# Redesigning a minibinder against a DUF1207 domain-containing protein

The target is a DUF1207 domain-containing protein from unclassified Planctomycetota.

Target sequence: MPVRGTGDQERRWNFAARWLPGIPVERAEVRLTGTYRLRPGLYVGVEYNPLADDVGLLANWRVFDETEQRPMLMLGTSSDRIGTASGRAYYATIAKDLEQLIDLPIAPYFGTAYGEWDSKFELIGGLGIRWRSDLVSTHVYDGYNLHHMLDWYWDSDYRLGAVLAQQGDDYYAGVSVGVGL

Starting binder: MSRLEEYRRQRREILREYYEELAKLRDQGGAGADGDAENPAADLMRVAAENPEFLYYYKHRLRALRREYLQ

Co-folded model of the target and the binder:
Amino acid sequence: MPVRGTGDQERRWNFAARWLPGIPVERAEVRLTGTYRLRPGLYVGVEYNPLADDVGLLANWRVFDETEQRPMLMLGTSSDRIGTASGRAYYATIAKDLEQLIDLPIAPYFGTAYGEWDSKFELIGGLGIRWRSDLVSTHVYDGYNLHHMLDWYWDSDYRLGAVLAQQGDDYYAGVSVGVGL
Amino acid sequence: MSRLEEYRRQRREILREYYEELAKLRDQGGAGADGDAENPAADLMRVAAENPEFLYYYKHRLRALRREYLQ
């Protein structure tokens, strides 16, 4: 029947780091995050960008999950998109994993973001692809640029990733790691 | 009831069960979100990546049902 993650303890903490060497905006070059699950679907936390000496609030709320007929709805806030020097963004997205419905390993999403850097709403969207049970990619349009991530879950607690971040005509490659506790 | 109607009925039941169990896994809090509200696809796909036997179980049941009624 249902399968659970490893260990006996419910995991509530998530910590991650992302490094984009050479990206020209200091806030984006190193991003450290810690989040805590306050209740099912509600995460709060802190983002730290040491090269810009910046600390910010994170929040992400799964308002309702997907069903056969309905997508998942998520609301959230973080620093504004990659490449902005300051300001927050606020997100609303719907997403659905289509694998069991159409037998293709994809999860499209679409939504809107309000970003303080430009003081504008943008349409955003993307796609998740499962290449293996433990290897997924996500492709994110943030209203301005397209970013690509490839994540390997080497067990139920740890993730290692590659990032390709677009800034105009340039791309910046980086890495990420994550752990849930 | 025709074979197609019975197939559709049983498929709906399996999918209903799938989404109910998926929601329980997400509610139990596997690994948490990376604080990336801009990328909900990562959150959707994380639980399955952390629980691959869950994904395979329902995939296999749906494929077996299709084989039984449509071949």

All structures here are computer models, and every effect on binding is predicted from them rather than measured.

## Mutant 1: L15N/D27I/K59L

What L15N/D27I/K59L does to predicted binding is leave it about as it is. In the binder's first helix, Asn15 hydrogen-bonds to target Glu68 and Gln100 but gives up leucine's contact with target Leu101. Binder Ile27 and Leu59 forfeit salt bridges to target Arg62 and Glu99, respectively. The new hydrogen bonds may offset these losses. The starting design remains the current lead.

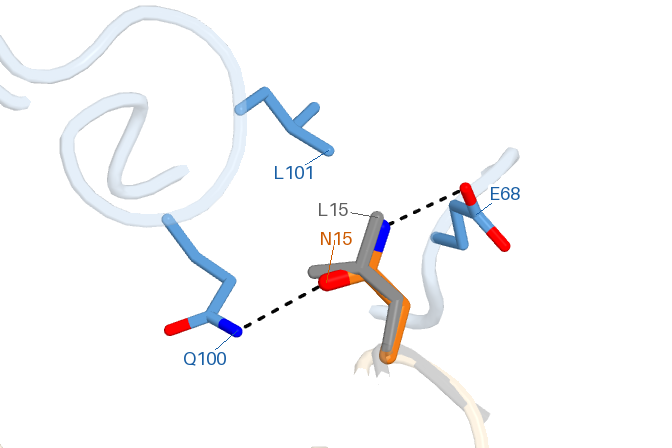
L15N beside target Glu68, Gln100 and Leu101, with the old side chain gray, the new one orange and target residues blue. Dashes in these pictures mark polar contacts in a single prediction; the text counts only contacts that most of the models share.

## Mutant 2: D27N/E50Q/L55Q

D27N/E50Q/L55Q makes predicted binding stronger. Binder Asn27 replaces a salt bridge to target Arg62 with a hydrogen bond. In the binder's second helix, Gln50 reaches target Tyr153 and hydrogen-bonds to the backbone of target Ser156; its amide can donate a hydrogen bond, which glutamate ordinarily cannot. In the third helix, Gln55 adds a side-chain bond to target Gln100. This mutant becomes the current lead, carrying all three changes forward.

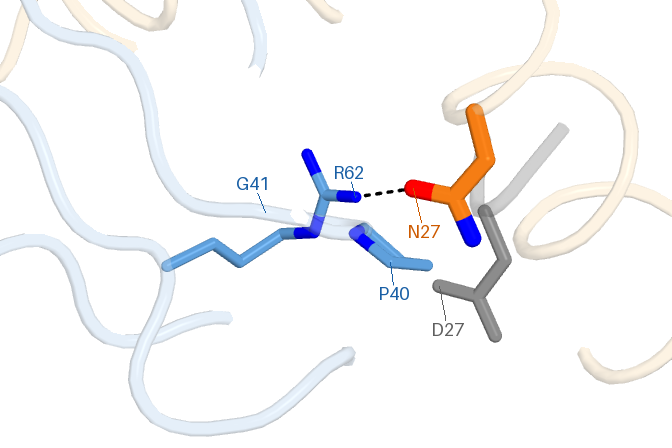
D27N beside target Pro40, Gly41 and Arg62.

## Mutant 3: A33E/D36E/A49W

There is reason to expect that A33E/D36E/A49W weakens binding. In the binder's long loop, Glu33 rests against target Asn14 and Tyr43, and Glu36 pairs with target Arg18 and Arg31. Binder Trp49 trades target Asp134 for Val136. However, the salt bridges from binder Arg11 to target Glu68 and binder Arg26 to target Asp65 disappear, suggesting that the larger side chains fit at the first helix's expense.

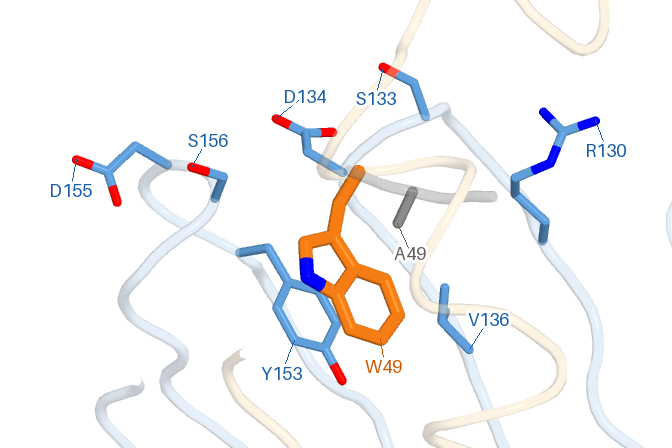
A49W among target Ser133, Asp134, Val136 and Tyr153.

## Mutant 4: Y18R/A48I/L62I

What Y18R/A48I/L62I produces is much weaker predicted binding. Binder Tyr18 hydrogen-bonds to target Asp97 and lies against target Gln100, whereas arginine only grazes the aspartate. Binder Ile48 gains firmer contact with target Arg130, but binder Ile62 loses hold of target Gln100, and the binder shifts. Reduced packing around that glutamine is a plausible cause.

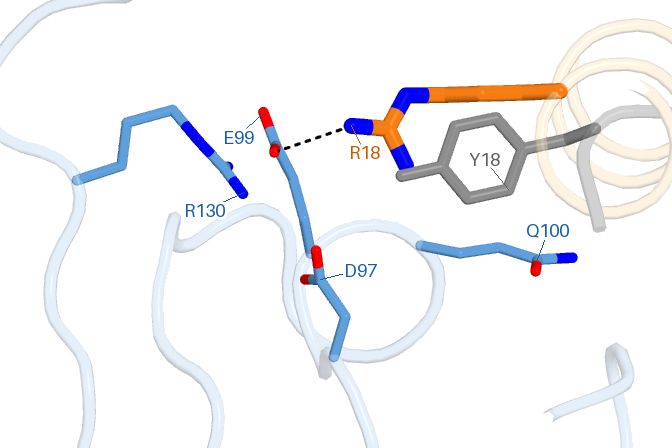
Y18R near target Asp97, Glu99 and Gln100.

## Mutant 5: A41R/A48G/Q50S

Against the target, A41R/A48G/Q50S is predicted to perform worse than the current lead. All three changes lie in the binder's second helix. Arg41 finds no partner beyond target Tyr109, which alanine already touches. The short Ser50 loses target Tyr153 and the hydrogen bond to target Ser156, while the flexible Gly48 may destabilize the helix.

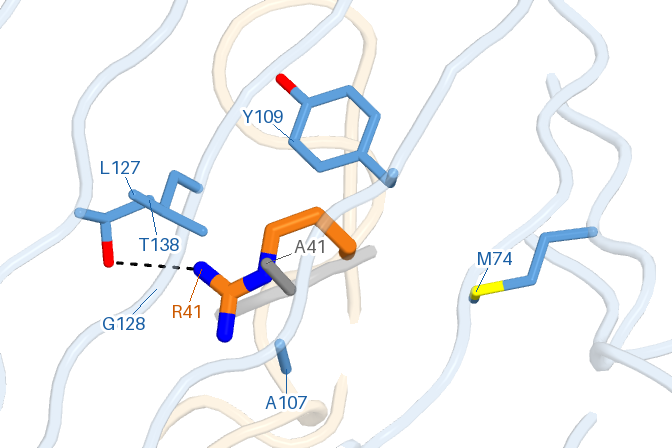
A41R among target Met74, Ala107, Tyr109 and Thr138.

## Mutant 6: A31V/A33R/D36E

Applied to this binder, A31V/A33R/D36E is predicted to be detrimental. In the binder loop, Val31 touches more of the target, while Glu36 has no stable partner. Binder Arg33 forms a salt bridge with target Asp151 but approaches the positive target Arg159. That repulsion, with lost contact between binder Ala37 and target Met74 and Leu75, may outweigh the gains.

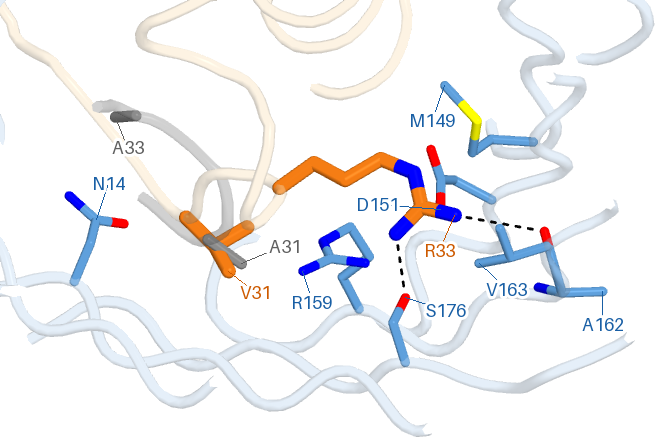
A31V/A33R near target Met149, Asp151, Arg159 and Ser176.

## Mutant 7: D34Y/Q50W/Q55R

What D34Y/Q50W/Q55R does to modelled binding is weaken it greatly. Binder Tyr34 bonds to target Thr33, and the loop's backbone bonds to target Asn60 are lost. Binder Trp50 keeps its neighbors but drops the hydrogen bond to target Ser156. Binder Arg55 pairs with target Glu99, yet sits near target Arg130, whose like charge probably offsets the attraction.

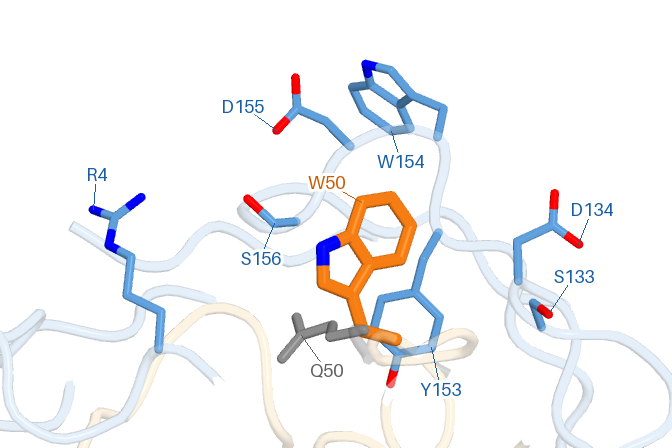
Q50W beside target Tyr153, Asp155 and Ser156.

## Mutant 8: Q10E/N27D/Q55L

Q10E/N27D/Q55L makes little difference to predicted binding. Binder residue 10 has no lasting target contact in either form. Binder Asp27 restores the salt bridge to target Arg62, and binder Leu55 keeps its backbone bond to target Gln100. Since two of the three inherited changes revert at no clear cost, E50Q probably explains most of the earlier gain. The current lead retains Gln10, Asn27 and Gln55.

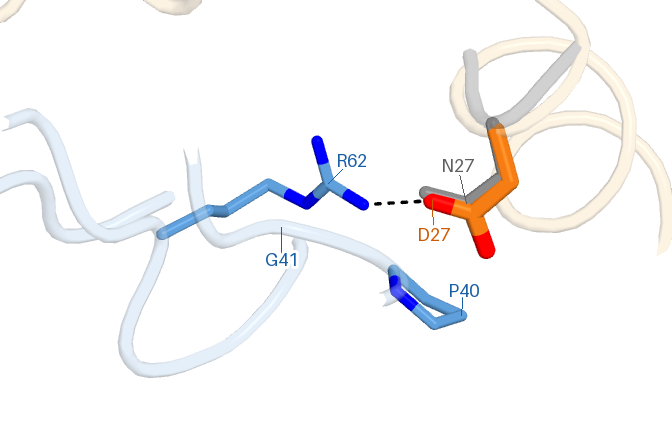
N27D beside target Pro40, Gly41 and Arg62.

## Mutant 9: Y18R/Q28M/D36E

There is reason to expect that Y18R/Q28M/D36E makes binding much weaker. Binder Arg18 now forms a salt bridge with target Asp97, binder Met28 meets target Gln9, and binder Glu36 makes only glancing contacts. Binder Arg11 and Leu15 both lose target Leu101, as in the earlier Y18R mutant. The tyrosine may therefore help seat the first helix, although neither mutant isolates it.

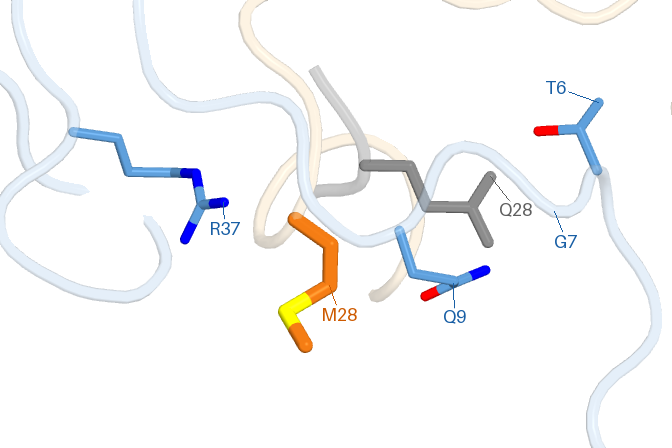
Q28M near target Thr6, Gly7, Gln9 and Arg37.

## Mutant 10: A23D/A33H/R46Y

What A23D/A33H/R46Y produces is weaker computed binding. Binder Asp23 places a negative charge beside target Asp65, where alanine makes a neutral contact. Repulsion could explain why binder Tyr18 and Tyr19, on the same helix, lose their hydrogen bonds to target Asp97. Binder His33 adds a backbone bond to target Asn14, while binder Tyr46 simply preserves contact with target Tyr153.

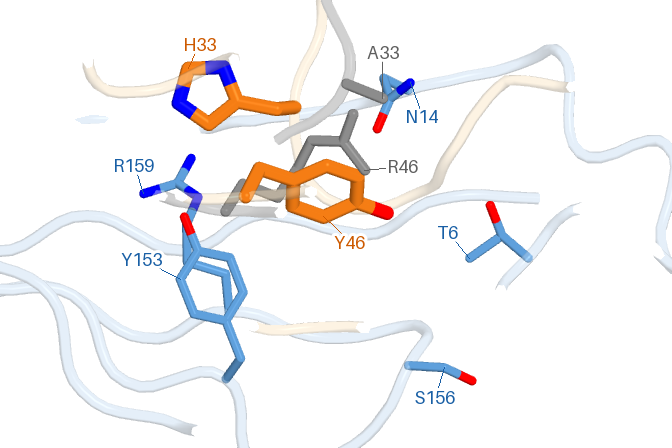
A33H/R46Y with target Asn14, Tyr153 and Arg159.

## Mutant 11: L15K/A42E/D43E

Against the target, L15K/A42E/D43E is expected to fall short of the current lead. Binder Lys15 pairs with target Glu68 but abandons target Gln100 and Leu101. In the binder's second helix, Glu42 gains little, and Glu43 loses aspartate's salt bridge to target Arg62 as the binder shifts. Conserving a charge does not necessarily conserve its geometry.

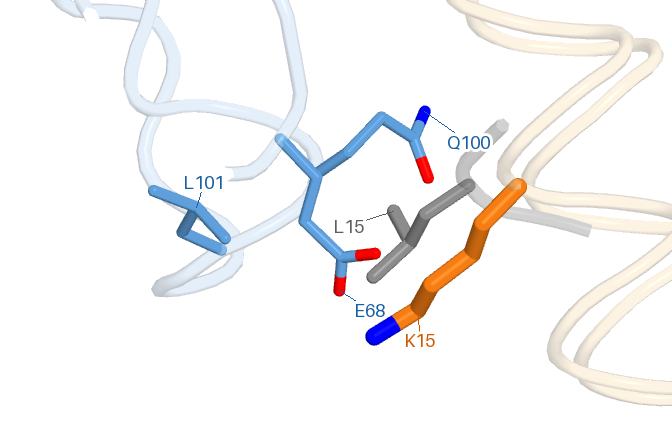
L15K beside target Glu68, Gln100 and Leu101.

## Mutant 12: G29K/R46S/E53S

Applied to this binder, G29K/R46S/E53S is predicted to impair binding. Binder Lys29 gains a backbone bond to target Arg11, binder Ser46 still touches target Tyr153, and binder Ser53 hardly reaches the target. These local contacts do not explain the result, though the binder moves and loses its salt bridges to target Asp65 and Glu68.

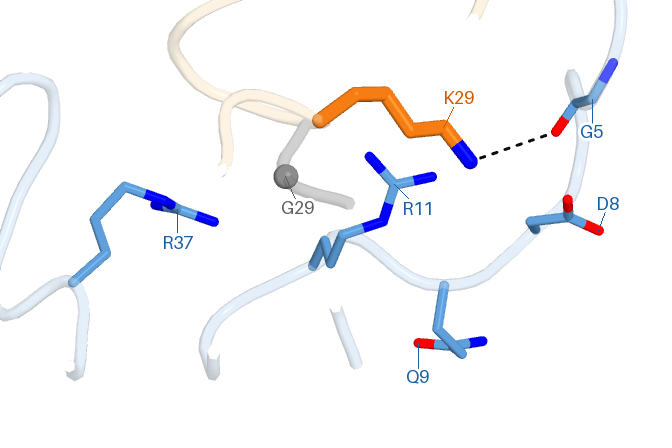
G29K near target Asp8, Arg11 and Arg37.

## Mutant 13: R11N/G32S/A42L

What R11N/G32S/A42L does to predicted binding is weaken it sharply. Binder Arg11 links target Glu68 with the backbone of target Leu101; the shorter, neutral asparagine holds neither. Binder Ser32 loses glycine's backbone bond to target Asn14. Closer contact between binder Leu42 and target Thr138 apparently cannot compensate.

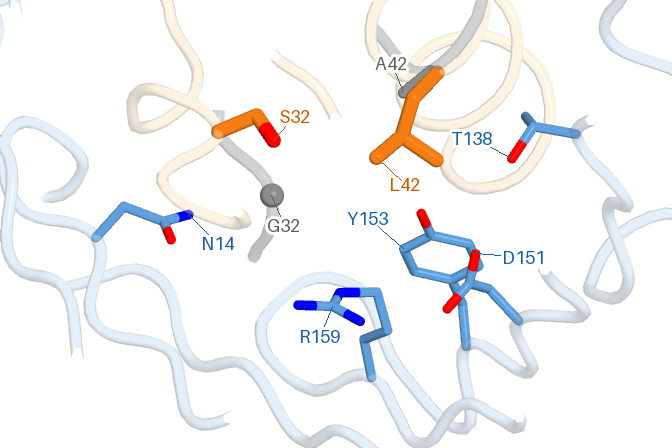
G32S/A42L with target Asn14, Thr138 and Tyr153.

## Mutant 14: L15H/P40L/A41V

L15H/P40L/A41V makes modelled binding much weaker. Binder His15 adds hydrogen bonds to target Glu68 and Gln100, but nearby binder Arg11 loses its partners. At the start of the second helix, Leu40 exchanges target Ala95 for Met74, and Val41 extends to target Gly126, Leu127, Gly128 and Thr138. The extra bulk may disturb how this helix sits on the target's strands.

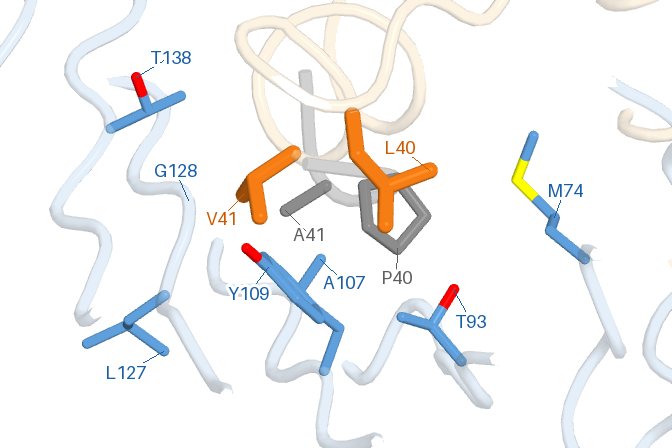
P40L/A41V against target Met74, Thr93, Tyr109 and Thr138.

## Mutant 15: R26D/A33R/L62F

There is reason to expect much weaker binding from R26D/A33R/L62F. Reversing the charge at binder position 26 exchanges salt bridges with target Asp65 and Glu66 for pairing with target Arg62, probably a poor trade beside an acidic loop. Binder Arg33 again approaches both Asp151 and Arg159 of the target, while binder Phe62 preserves contact with target Gln100.

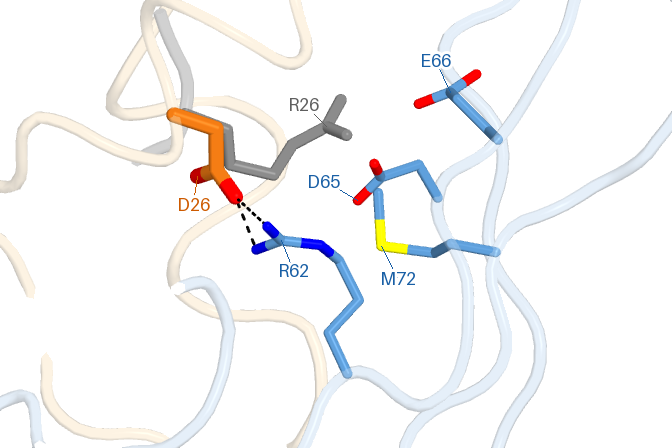
R26D among target Arg62, Asp65, Glu66 and Met72.

## Mutant 16: G32P/A41E/E53Y

What G32P/A41E/E53Y produces is weaker predicted binding. Binder Pro32 switches a backbone bond from target Asn14 to Arg159, and binder Tyr53 finds no stable partner. Binder Glu41 hydrogen-bonds to target Thr93 but lies among target Met74, Ala95 and Tyr109. Removing water from a carboxylate without supplying a countercharge is likely to be costly.

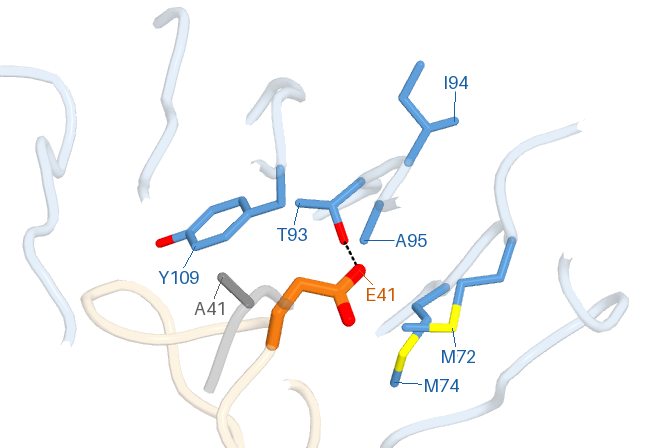
A41E among target Met74, Thr93, Ala95 and Tyr109, with the old binder superimposed on the new pose.

## Mutant 17: D34M/G35E/K59R

Against the target, D34M/G35E/K59R is predicted to outperform the current lead. Binder Met34 leaves target Thr35 and spreads across target Tyr43, Asn60, Trp61, Arg62 and Met74, a surface that seems to suit a flexible, nonpolar chain. Where glycine makes scant contact, binder Glu35 pairs with target Arg159 and adds a backbone bond to target Asn60. Binder Arg59 keeps the salt bridge to target Asp103 but loses that to Glu99. No change is isolated, and all three pass into the new current lead.

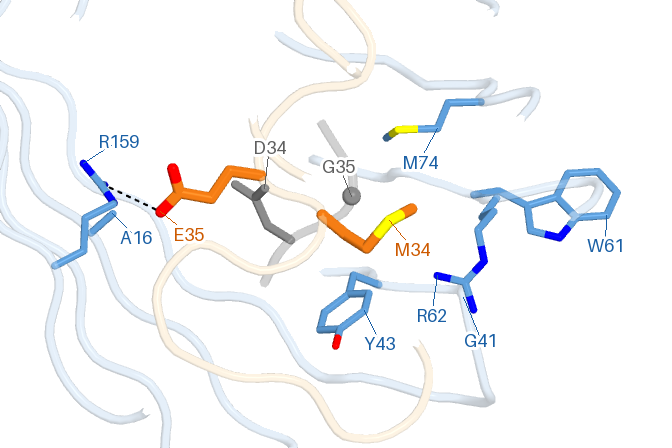
D34M/G35E among target Tyr43, Trp61, Arg62, Met74 and Arg159.

## Mutant 18: R26Y/A31R/A41H

Applied to this binder, R26Y/A31R/A41H is predicted to be highly detrimental. Binder Tyr26 loses the salt bridge to target Glu66. Binder Arg31 gives up alanine's backbone bond to target Ser156 and its contacts with target Asp157, Tyr158 and Val179. Binder His41 bonds to target Thr93 but leaves target Ala107. The binder shifts, perhaps to accommodate the larger side chains.

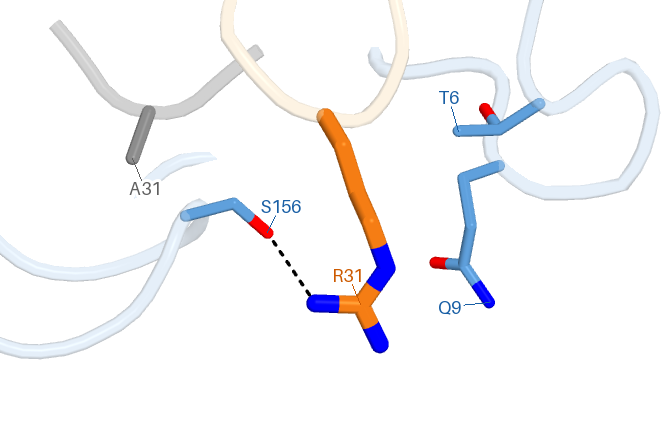
A31R near target Thr6, Gln9 and Ser156, with the old binder superimposed on the new pose.

## The final design

The best design is mutant 17, which carries D27N/D34M/G35E/E50Q/L55Q/K59R and is predicted to bind far better than the starting binder.

Final sequence: MSRLEEYRRQRREILREYYEELAKLRNQGGAGAMEDAENPAADLMRVAAQNPEFQYYYRHRLRALRREYLQ

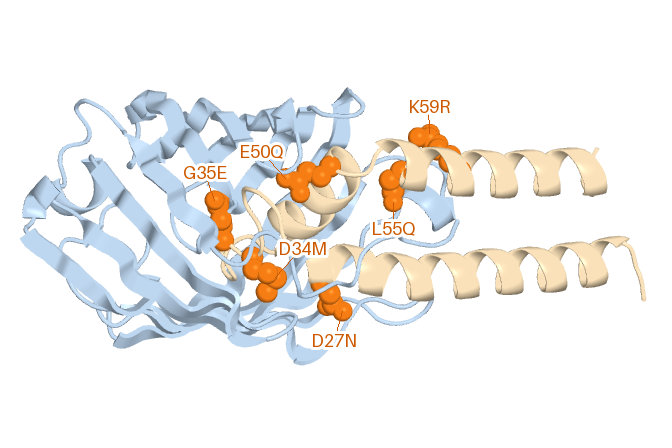
The final complex, with the target pale blue, the binder pale orange and side chains that differ from the start as orange spheres.

## What this target wants from a binder

The predictions favor a compact, nonpolar second helix against the target's strands. Binder Pro40 and Ala41 sit by target Tyr109, supported by binder Leu44 and Met45. At the helix's far end, binder position 50 appears to suit glutamine. In the binder loop, the favored combination is a flexible, nonpolar Met34 by target Tyr43 and Met74, an acidic Glu35 facing target Arg159, and small residues at positions 31 to 33.

On the flanking helices, the models favor positive binder residues opposite the target's acidic loops: Arg11 for target Glu68, Arg26 for target Glu66, and Arg59 and Arg63 for target Asp103. They also favor keeping binder Leu15, Tyr18 and Leu62 around target Gln100 and Leu101.

Because changes come in groups, individual warnings remain inferences. The predictions argue against enlarging binder Ala33 or Ala41, replacing binder Arg11, Tyr18 or Arg26, and bringing like charges together. Added contacts seem to help most when they leave the established anchors in place.